# Side-chain edits to a nanobody against a bacterial DUF433 protein

A phenylalanine projects from a helix of the target, a bacterial DUF433 domain-containing protein, and offers its ring to the nanobody studied here. Around it lie acidic side chains, tyrosines and neighboring loops. All structures and binding outcomes below are computer predictions, not measurements.

Target sequence: MTPIPVIHKQYVEWRKNGYWIKESRVSLDSVVYAFLNGTSPEAIVQSFPVLTLEQVYGAIAFYLANREAIDAYLREGEAEFEKLRQAARDRKN

Starting nanobody: QVQLVESGGGLVQAGGSLRLSCAASGFLLSNYNSAWYRQAPGKEREWVAAINGFTNKKKYADSVKGRFTISRDNAKNTVYLQMNSLKPEDTAVYYCYVGYRDEYWGQGTQVTVSA

This is the structural model for those sequences.
């Protein structure tokens, strides 16, 4: 018996040196930080109305499936923020 | 095309206030860290303040803490630096910085604080 065709979607893509919600300008970081702070997927949609509830749940599922790697990725981003104190004079000439 | 455009600089007397603006186009500030740097004549560019785009955590250089406030308006895609109780040593060109994995700089806006 052949299974009924279903949609297989990816919700997160790598571009511009980061993970992003596909077909949006919203970063994975934004959704994951809200999720980790206890914000429900429904409330996250209210904060990011460009996203569908499907996209928010897809991003959360991606995070939960890849926790170790994405946690490390987020720590790298936090380290970039902490380095701003040390970022020097001539970044753009 | 990505652009950062600073505005709000000028001449002000000591004790006065200014608000700097940095309007971004071509990307969303909420996906980046934003910061202000300044460079006085003959000195190296120094960090002034930063705001984390994801957590809204704010940090300030000790020399401006309590006087300057960084903030962001996501609807206008603009980051601000409210500068109060200005001193002559705050005189500098102020640069907007936006970065997370890559970085962008504004062209700078002059702030001059007269004694």
């Amino acid at each position: 018996m052949t299974p009924i065709p279903v949609i297989h979607k990816q919700y997160v893509e790598w571009r511009k040196n980061g993970y992003w919600i596909k077909e949006s300008r919203v970063s994975l970081d934004s959704v994951v930080y809200a999720f980790l702070n206890g914000t429900s997927p429904e409330a996250i949609v209210q904060s990011f109305p460009v996203l569908t509830l499907e996209q928010v749940y897809g991003a959360i599922a991606f995070y939960l499936a890849n926790r170790e790697a994405i946690d490390a990725y987020l720590r790298e981003g936090e380290a970039e923020f902490e380095k701003l104190r040390q970022a020097a004079r001539d970044r753009k000439n | 095309q990505v652009q950062l455009v600073e505005s709000g600089g000028g001449l002000v007397q000591a004790g006065g206030s200014l608000r700097l603006s940095c309007a971004a186009s071509g990307f969303l500030l909420s996906n980046y860290n934003s910061a202000w740097y300044r460079q006085a004549p003959g000195k190296e560019r120094e960090w002034v303040a930063a705001i984390n785009g994801f957590t809204n955590k704010k940090k300030y250089a000790d020399s401006v803490k309590g006087r300057f406030t960084i903030s962001r308006d996501n609807a206008k895609n603009t980051v601000y630096l409210q500068m109060n109780s200005l001193k002559p040593e705050d005189t500098a060109v102020y640069y907007c910085y936006v970065g997370y994995r890559d970085e962008y700089w504004g062209q700078g806006t002059q702030v001059t604080v007269s004694a």

Numbering runs sequentially along each chain rather than following an antibody scheme. That phenylalanine is target F81, initially surrounded by binder N33, A50, N52, K57 and K59. Binder N31 meets the target loop at R25 and S27, while binder F54 and Y100 flank target D29. Each variant is made from, and compared with, the running best, which at first is the starting nanobody.

## 1. K57->N + E103->W

With K57->N + E103->W, predicted affinity is essentially unchanged. In CDR2, N57 still lies against target F81 but lacks the lysine's salt bridge to E82. In CDR3, E103 only grazes target R91, whereas W103 rests on R89 and K92 and hydrogen-bonds to the D90 backbone. Binder R101 also gains a salt bridge to target D29. Gains and losses may cancel, or may all matter little. Neither edit is kept.

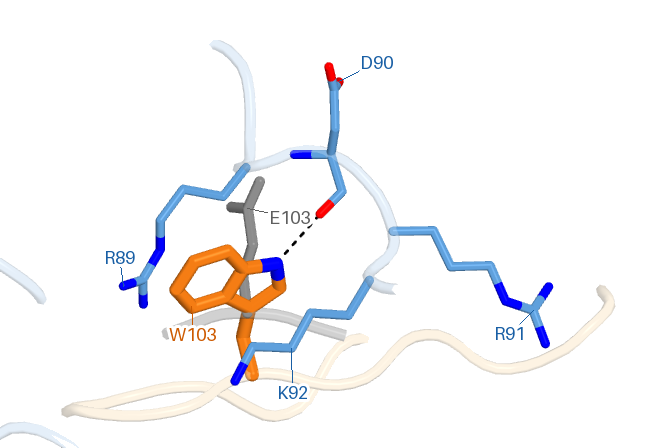
E103->W beside target R89, D90, R91 and K92, with the old side chain gray, the new one orange and target residues blue. Throughout, dashed lines are the polar contacts of just the one model drawn; the description keeps to bonds found in a majority of the models.

## 2. L28->M + E103->V

L28->M + E103->V comes out about level in the prediction. The flexible methionine in CDR1 trades leucine's contact with target R25 for one with V26, and V103 makes no lasting contact. Both positions seem peripheral, and the starting nanobody remains the running best.

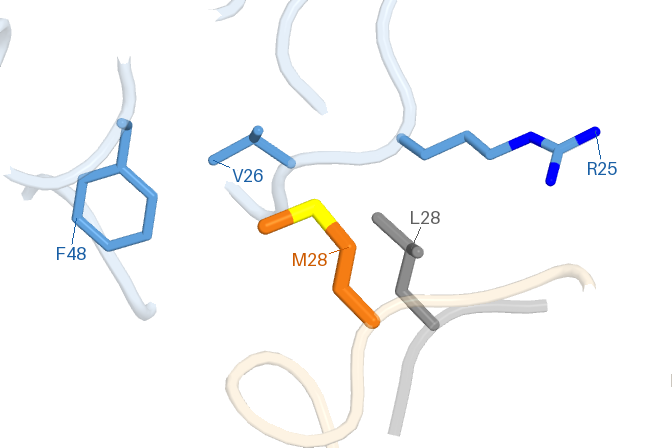
L28->M near target R25, V26 and F48.

## 3. N52->V + F54->S

N52->V + F54->S is predicted to bind far worse, and the model cannot place it reliably. In the running best, these CDR2 residues touch target F81 (N52) and D29, S30 and Y33 (F54). Serine cannot cover the surface that a phenyl ring does, which is a plausible cause, although the branched valine may contribute.

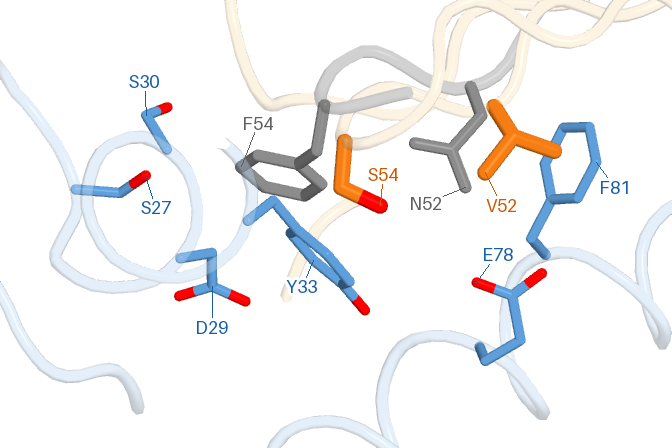
N52->V + F54->S laid onto the earlier design's pose, with target D29, S30, Y33 and F81.

## 4. N31->Q + D102->E

N31->Q + D102->E comes out ahead in the prediction. Each edit lengthens a side chain by one methylene. In CDR1, Q31 keeps asparagine's hydrogen bonds to target S27 and the R25 and S27 backbone, adds one to target S30, and lies against V26 instead of W20. In CDR3, E102 reaches target K16, where aspartate had no stable partner.

Nearby, binder R101 switches its salt bridge from target E76 to D29 and gains a hydrogen bond to Y73, while framework R45 meets target A88. Longer reach with the same chemistry may explain the gain, though the edits cannot be credited separately. Both enter the running best.

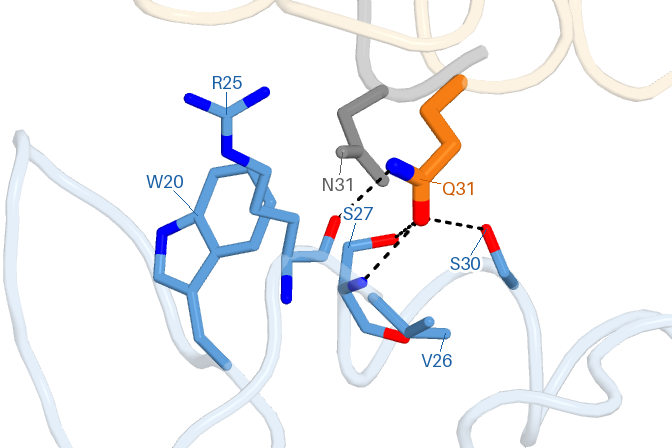
N31->Q with target W20, R25, V26, S27 and S30.

## 5. F54->L + R101->Y

For F54->L + R101->Y, predicted affinity is much lower, and no dependable binding pose emerges. Leucine is hydrophobic but lacks the flat face that F54 presents to target D29, S30 and Y33. Tyrosine lacks the charge with which CDR3 R101 pairs with target D29 while also engaging N17 and Y73. Either loss could be responsible.

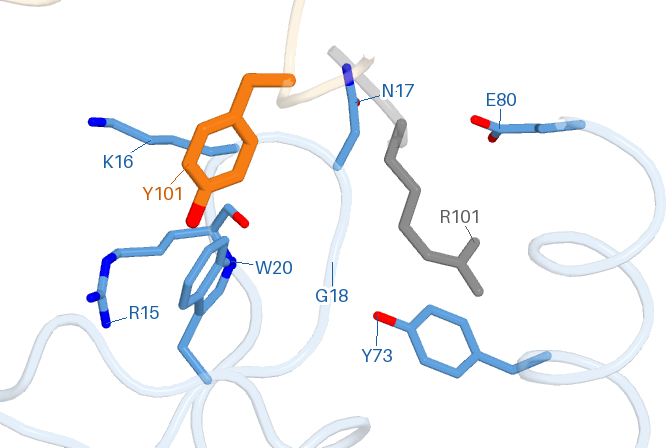
R101->Y laid onto the earlier design's pose, with target N17, G18, Y73 and E80.

## 6. A50->V + R101->K

The variant A50->V + R101->K is predicted to bind worse. V50 in CDR2 touches target F81, as alanine does. K101 retains a positive charge but only leans on target Y73, losing the D29 salt bridge, the N17 contact and the hydrogen bonds. Arginine's broad guanidinium group can serve several partners at once, which lysine's amine apparently cannot do here. A cost from the bulkier valine is also possible.

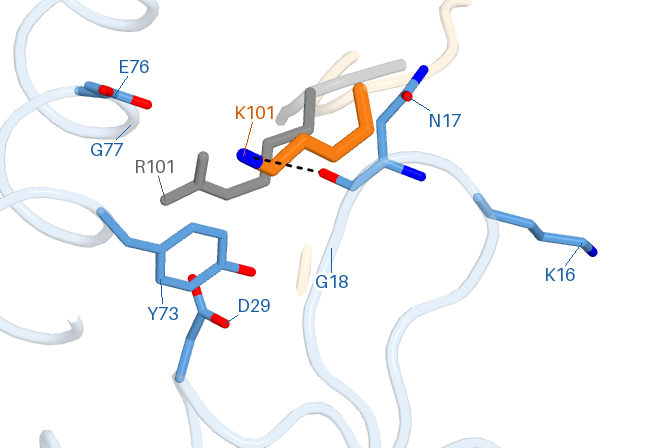
R101->K among target N17, D29, Y73 and E76.

## 7. N33->F + N52->H

Predicted affinity is higher with N33->F + N52->H. Each asparagine touches only target F81. In CDR1, F33 spreads across target G77, E80 and F81; glycine's lack of a side chain leaves room for a ring on the helix. In CDR2, H52 contacts target Y33 and F81 and hydrogen-bonds to E78, suiting a spot that is both aromatic and acidic.

The wider coverage probably outweighs binder R101's loss of packing on target Y73 and of hydrogen bonds involving backbone atoms. The pair is carried forward.

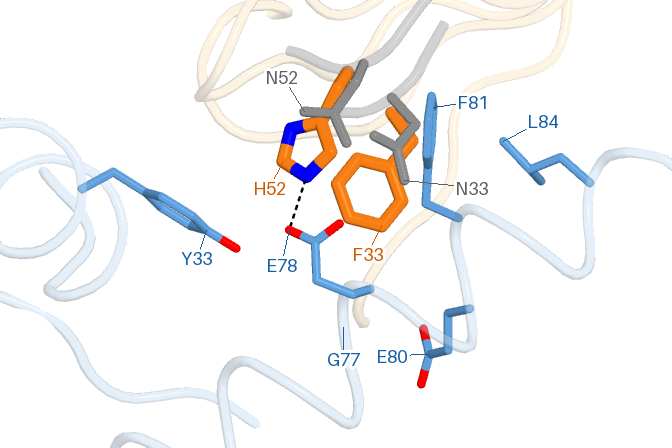
N33->F + N52->H with target Y33, G77, E78, E80 and F81.

## 8. A50->G + Y100->F

A50->G + Y100->F falls far behind in the prediction. Each edit removes just one small group. Without its methyl, binder position 50 scarcely reaches target F81. Without its hydroxyl, CDR3 position 100 still touches target D29 but loses the hydrogen bond to it and the contact with G77. Covering a carboxylate without giving it a polar partner is generally costly, though glycine may also loosen the fit at F81.

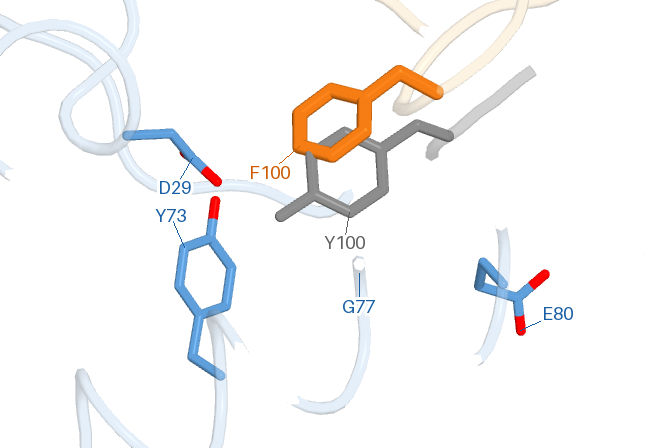
Y100->F beside target D29, Y73, G77 and E80.

## 9. Q31->L + Y100->L

Q31->L + Y100->L gives a large drop in predicted affinity. L31 has no persistent contact, giving up glutamine's hydrogen bonds around target R25, S27 and S30. L100 reaches target G77 but not D29. Framework Y37 and CDR3 Y97 also lose their hold on target L84. These polar parts of the site appear to need hydrogen-bonding groups, which leucine's side chain lacks.

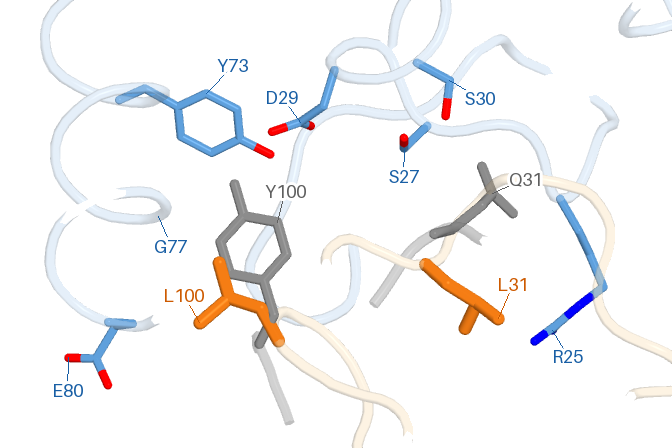
Q31->L + Y100->L with target R25, S27, D29, S30 and G77.

## 10. I51->L + N56->G

With I51->L + N56->G, the nanobody is predicted to bind better. Position 51 only brushes target F81 before and after, and position 56 has no regular contact in either form, so the contacts do not explain the result. Glycine may ease the CDR2 turn, but that is conjecture. This variant becomes the running best.

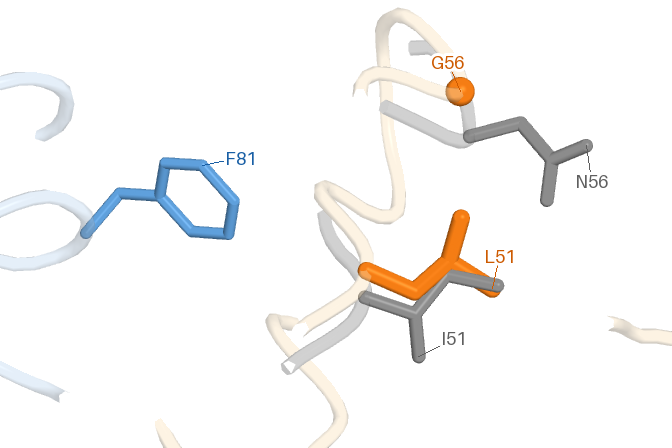
I51->L + N56->G near target F81.

## 11. S30->E + F33->L

The prediction puts S30->E + F33->L far behind. In CDR1, binder E30 reaches target F48, where serine makes no sustained contact. L33 keeps target F81 but loses G77 and E80. The smaller footprint supports a role for the ring at binder position 33, although placing a charge beside F48 could also be unfavorable.

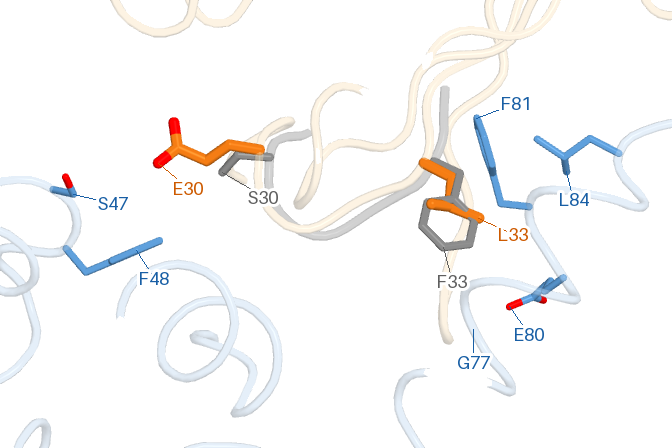
S30->E + F33->L with target F48, G77, E80 and F81.

## 12. H52->I + T55->I

Predicted affinity is much lower for H52->I + T55->I, whose position on the target is uncertain. In the running best, both CDR2 residues touch target Y33, and H52 also meets F81 and hydrogen-bonds to E78. Isoleucine cannot supply that bond, and the extra bulk at position 55 may crowd Y33.

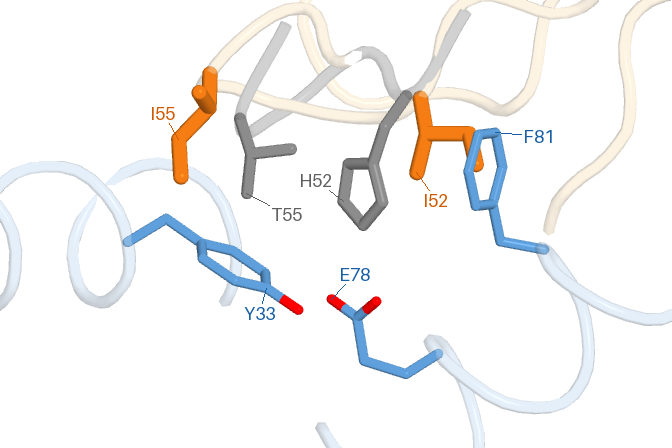
H52->I + T55->I laid onto the earlier design's pose, with target Y33, E78 and F81.

## 13. Y32->F + Y100->D

Y32->F + Y100->D is predicted to bind far worse, without a convincing pose. Y32 in CDR1 has only a glancing contact with target W20, while Y100 hydrogen-bonds to target D29 and lies on G77 and E80. Aspartate would remove the ring and bring negative charge toward D29 and E80, making it the likelier cause.

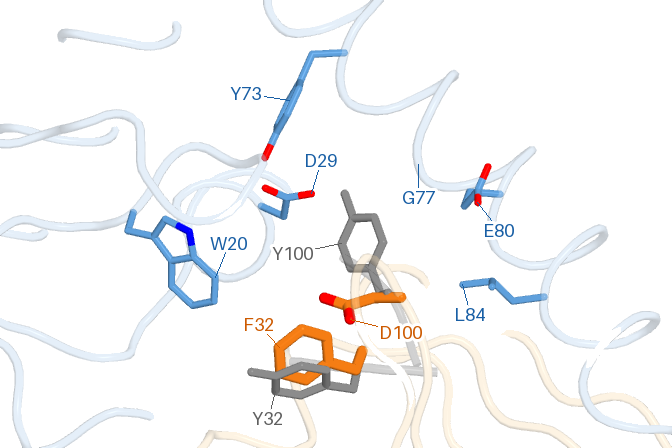
Y32->F + Y100->D with target W20, D29, G77 and E80.

## 14. L28->W + Y100->L

L28->W + Y100->L trails by a wide margin in the prediction. L28 has no stable contact in the running best, whereas W28 lies on target R25 and V26, and binder E102 gains a salt bridge to K16. However, L100 keeps only target G77, losing D29 and E80. The same pattern with a different partner edit in variant 9 suggests that losing the tyrosine is the main cost.

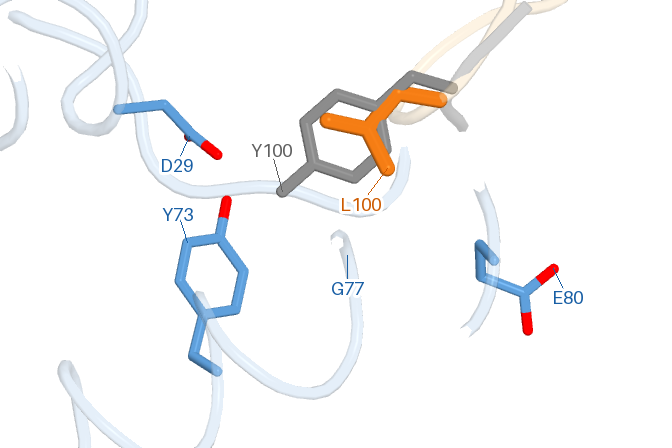
Y100->L beside target D29, Y73, G77 and E80.

## 15. L28->F + F54->V

With L28->F + F54->V, predicted affinity is sharply lower. F28 picks up target R25. V54 retains target D29 and Y33 but no longer reaches target S30, and binder H52 and Y100 lose packing on Y33 and D29, respectively. As the serine and leucine variants also suggest, the ring at position 54 may both fill this surface and help seat its neighbors.

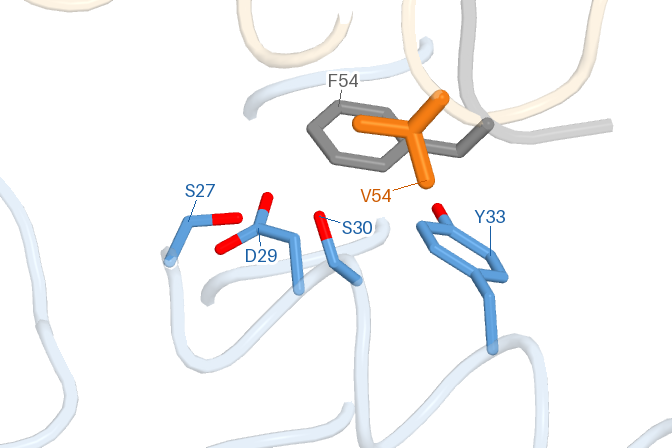
F54->V with target S27, D29, S30 and Y33.

## 16. S30->A + R101->P

The model finds S30->A + R101->P far behind in predicted binding and settles on no reliable pose. Binder S30 has no regular target contact to lose. R101, by contrast, lies on target N17 and G18, pairs with D29 and hydrogen-bonds to Y73. Proline lacks that reach and charge and constrains the CDR3 backbone, so it probably accounts for the decline.

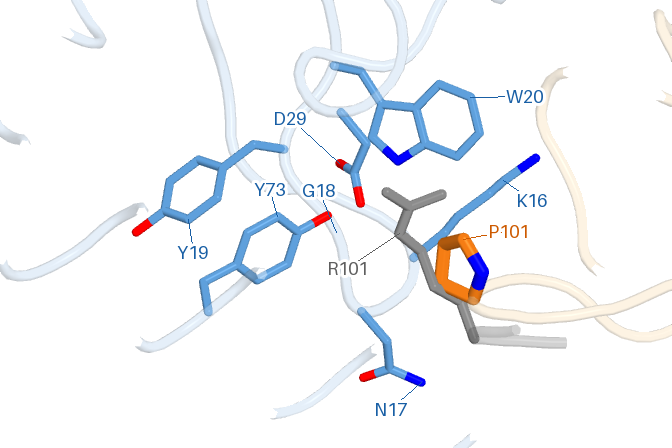
R101->P near target N17, G18, D29 and Y73.

## 17. S30->M + T55->F

S30->M + T55->F is predicted to bind much worse. M30 gains contact with target F48, and F55 rests on target Y33 as threonine does. Yet binder H52 loses its contact with Y33, and R101 leaves target N17 and G18. The larger side chains may displace their neighbors, but the contacts do not show which edit is responsible.

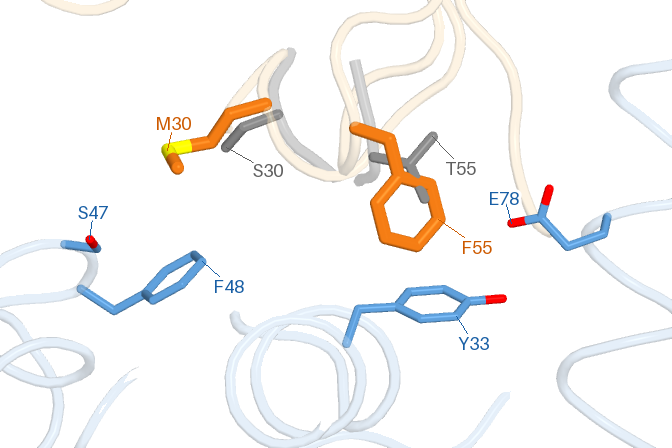
S30->M + T55->F with target Y33, S47, F48 and E78.

## The resulting design

The overall best is variant 10, which carries N31->Q + N33->F + I51->L + N52->H + N56->G + D102->E. It is predicted to bind far better than the starting nanobody, and its modelled interface is confident.

Final sequence: QVQLVESGGGLVQAGGSLRLSCAASGFLLSQYFSAWYRQAPGKEREWVAALHGFTGKKKYADSVKGRFTISRDNAKNTVYLQMNSLKPEDTAVYYCYVGYREEYWGQGTQVTVSA

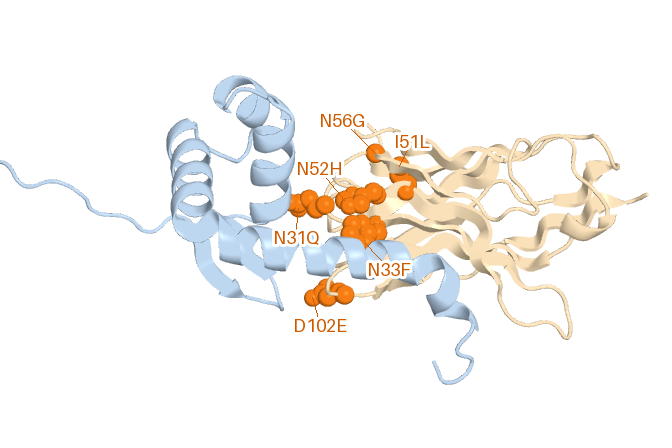
The whole final complex, with the target pale blue, the binder pale orange and side chains that differ from the start as orange spheres.

## What the predictions favor

Because the edits come in pairs, preferences at single positions are inferences. Around target F81, the predictions favor rings: phenylalanine at binder position 33 to span G77, E80 and F81, and histidine at 52 to touch Y33 and hydrogen-bond to E78. Alanine remains at 50. Binder K57 and K59 pair with target E82, though K57 appears replaceable, and framework Y37, R45, W47 and W105 cover the helix from L84 to A88.

Around target D29, they favor phenylalanine at binder position 54, tyrosine with its hydroxyl at 100, and arginine at 101. Every variant replacing one of these comes out behind in the prediction, even with a conservative substitute. Glutamine at 31 suits the polar target stretch from R25 to S30. E102, L51 and G56 accompany predicted gains, the last two without a clear contact explanation.

The changes to avoid are trading these rings or hydrogen-bonding groups for aliphatic side chains, bringing negative charge toward target D29 and, less certainly, enlarging binder positions 30 and 55. Extra contacts at the rim, from positions 28, 30 or 103, bring no predicted gain in any pairing tried.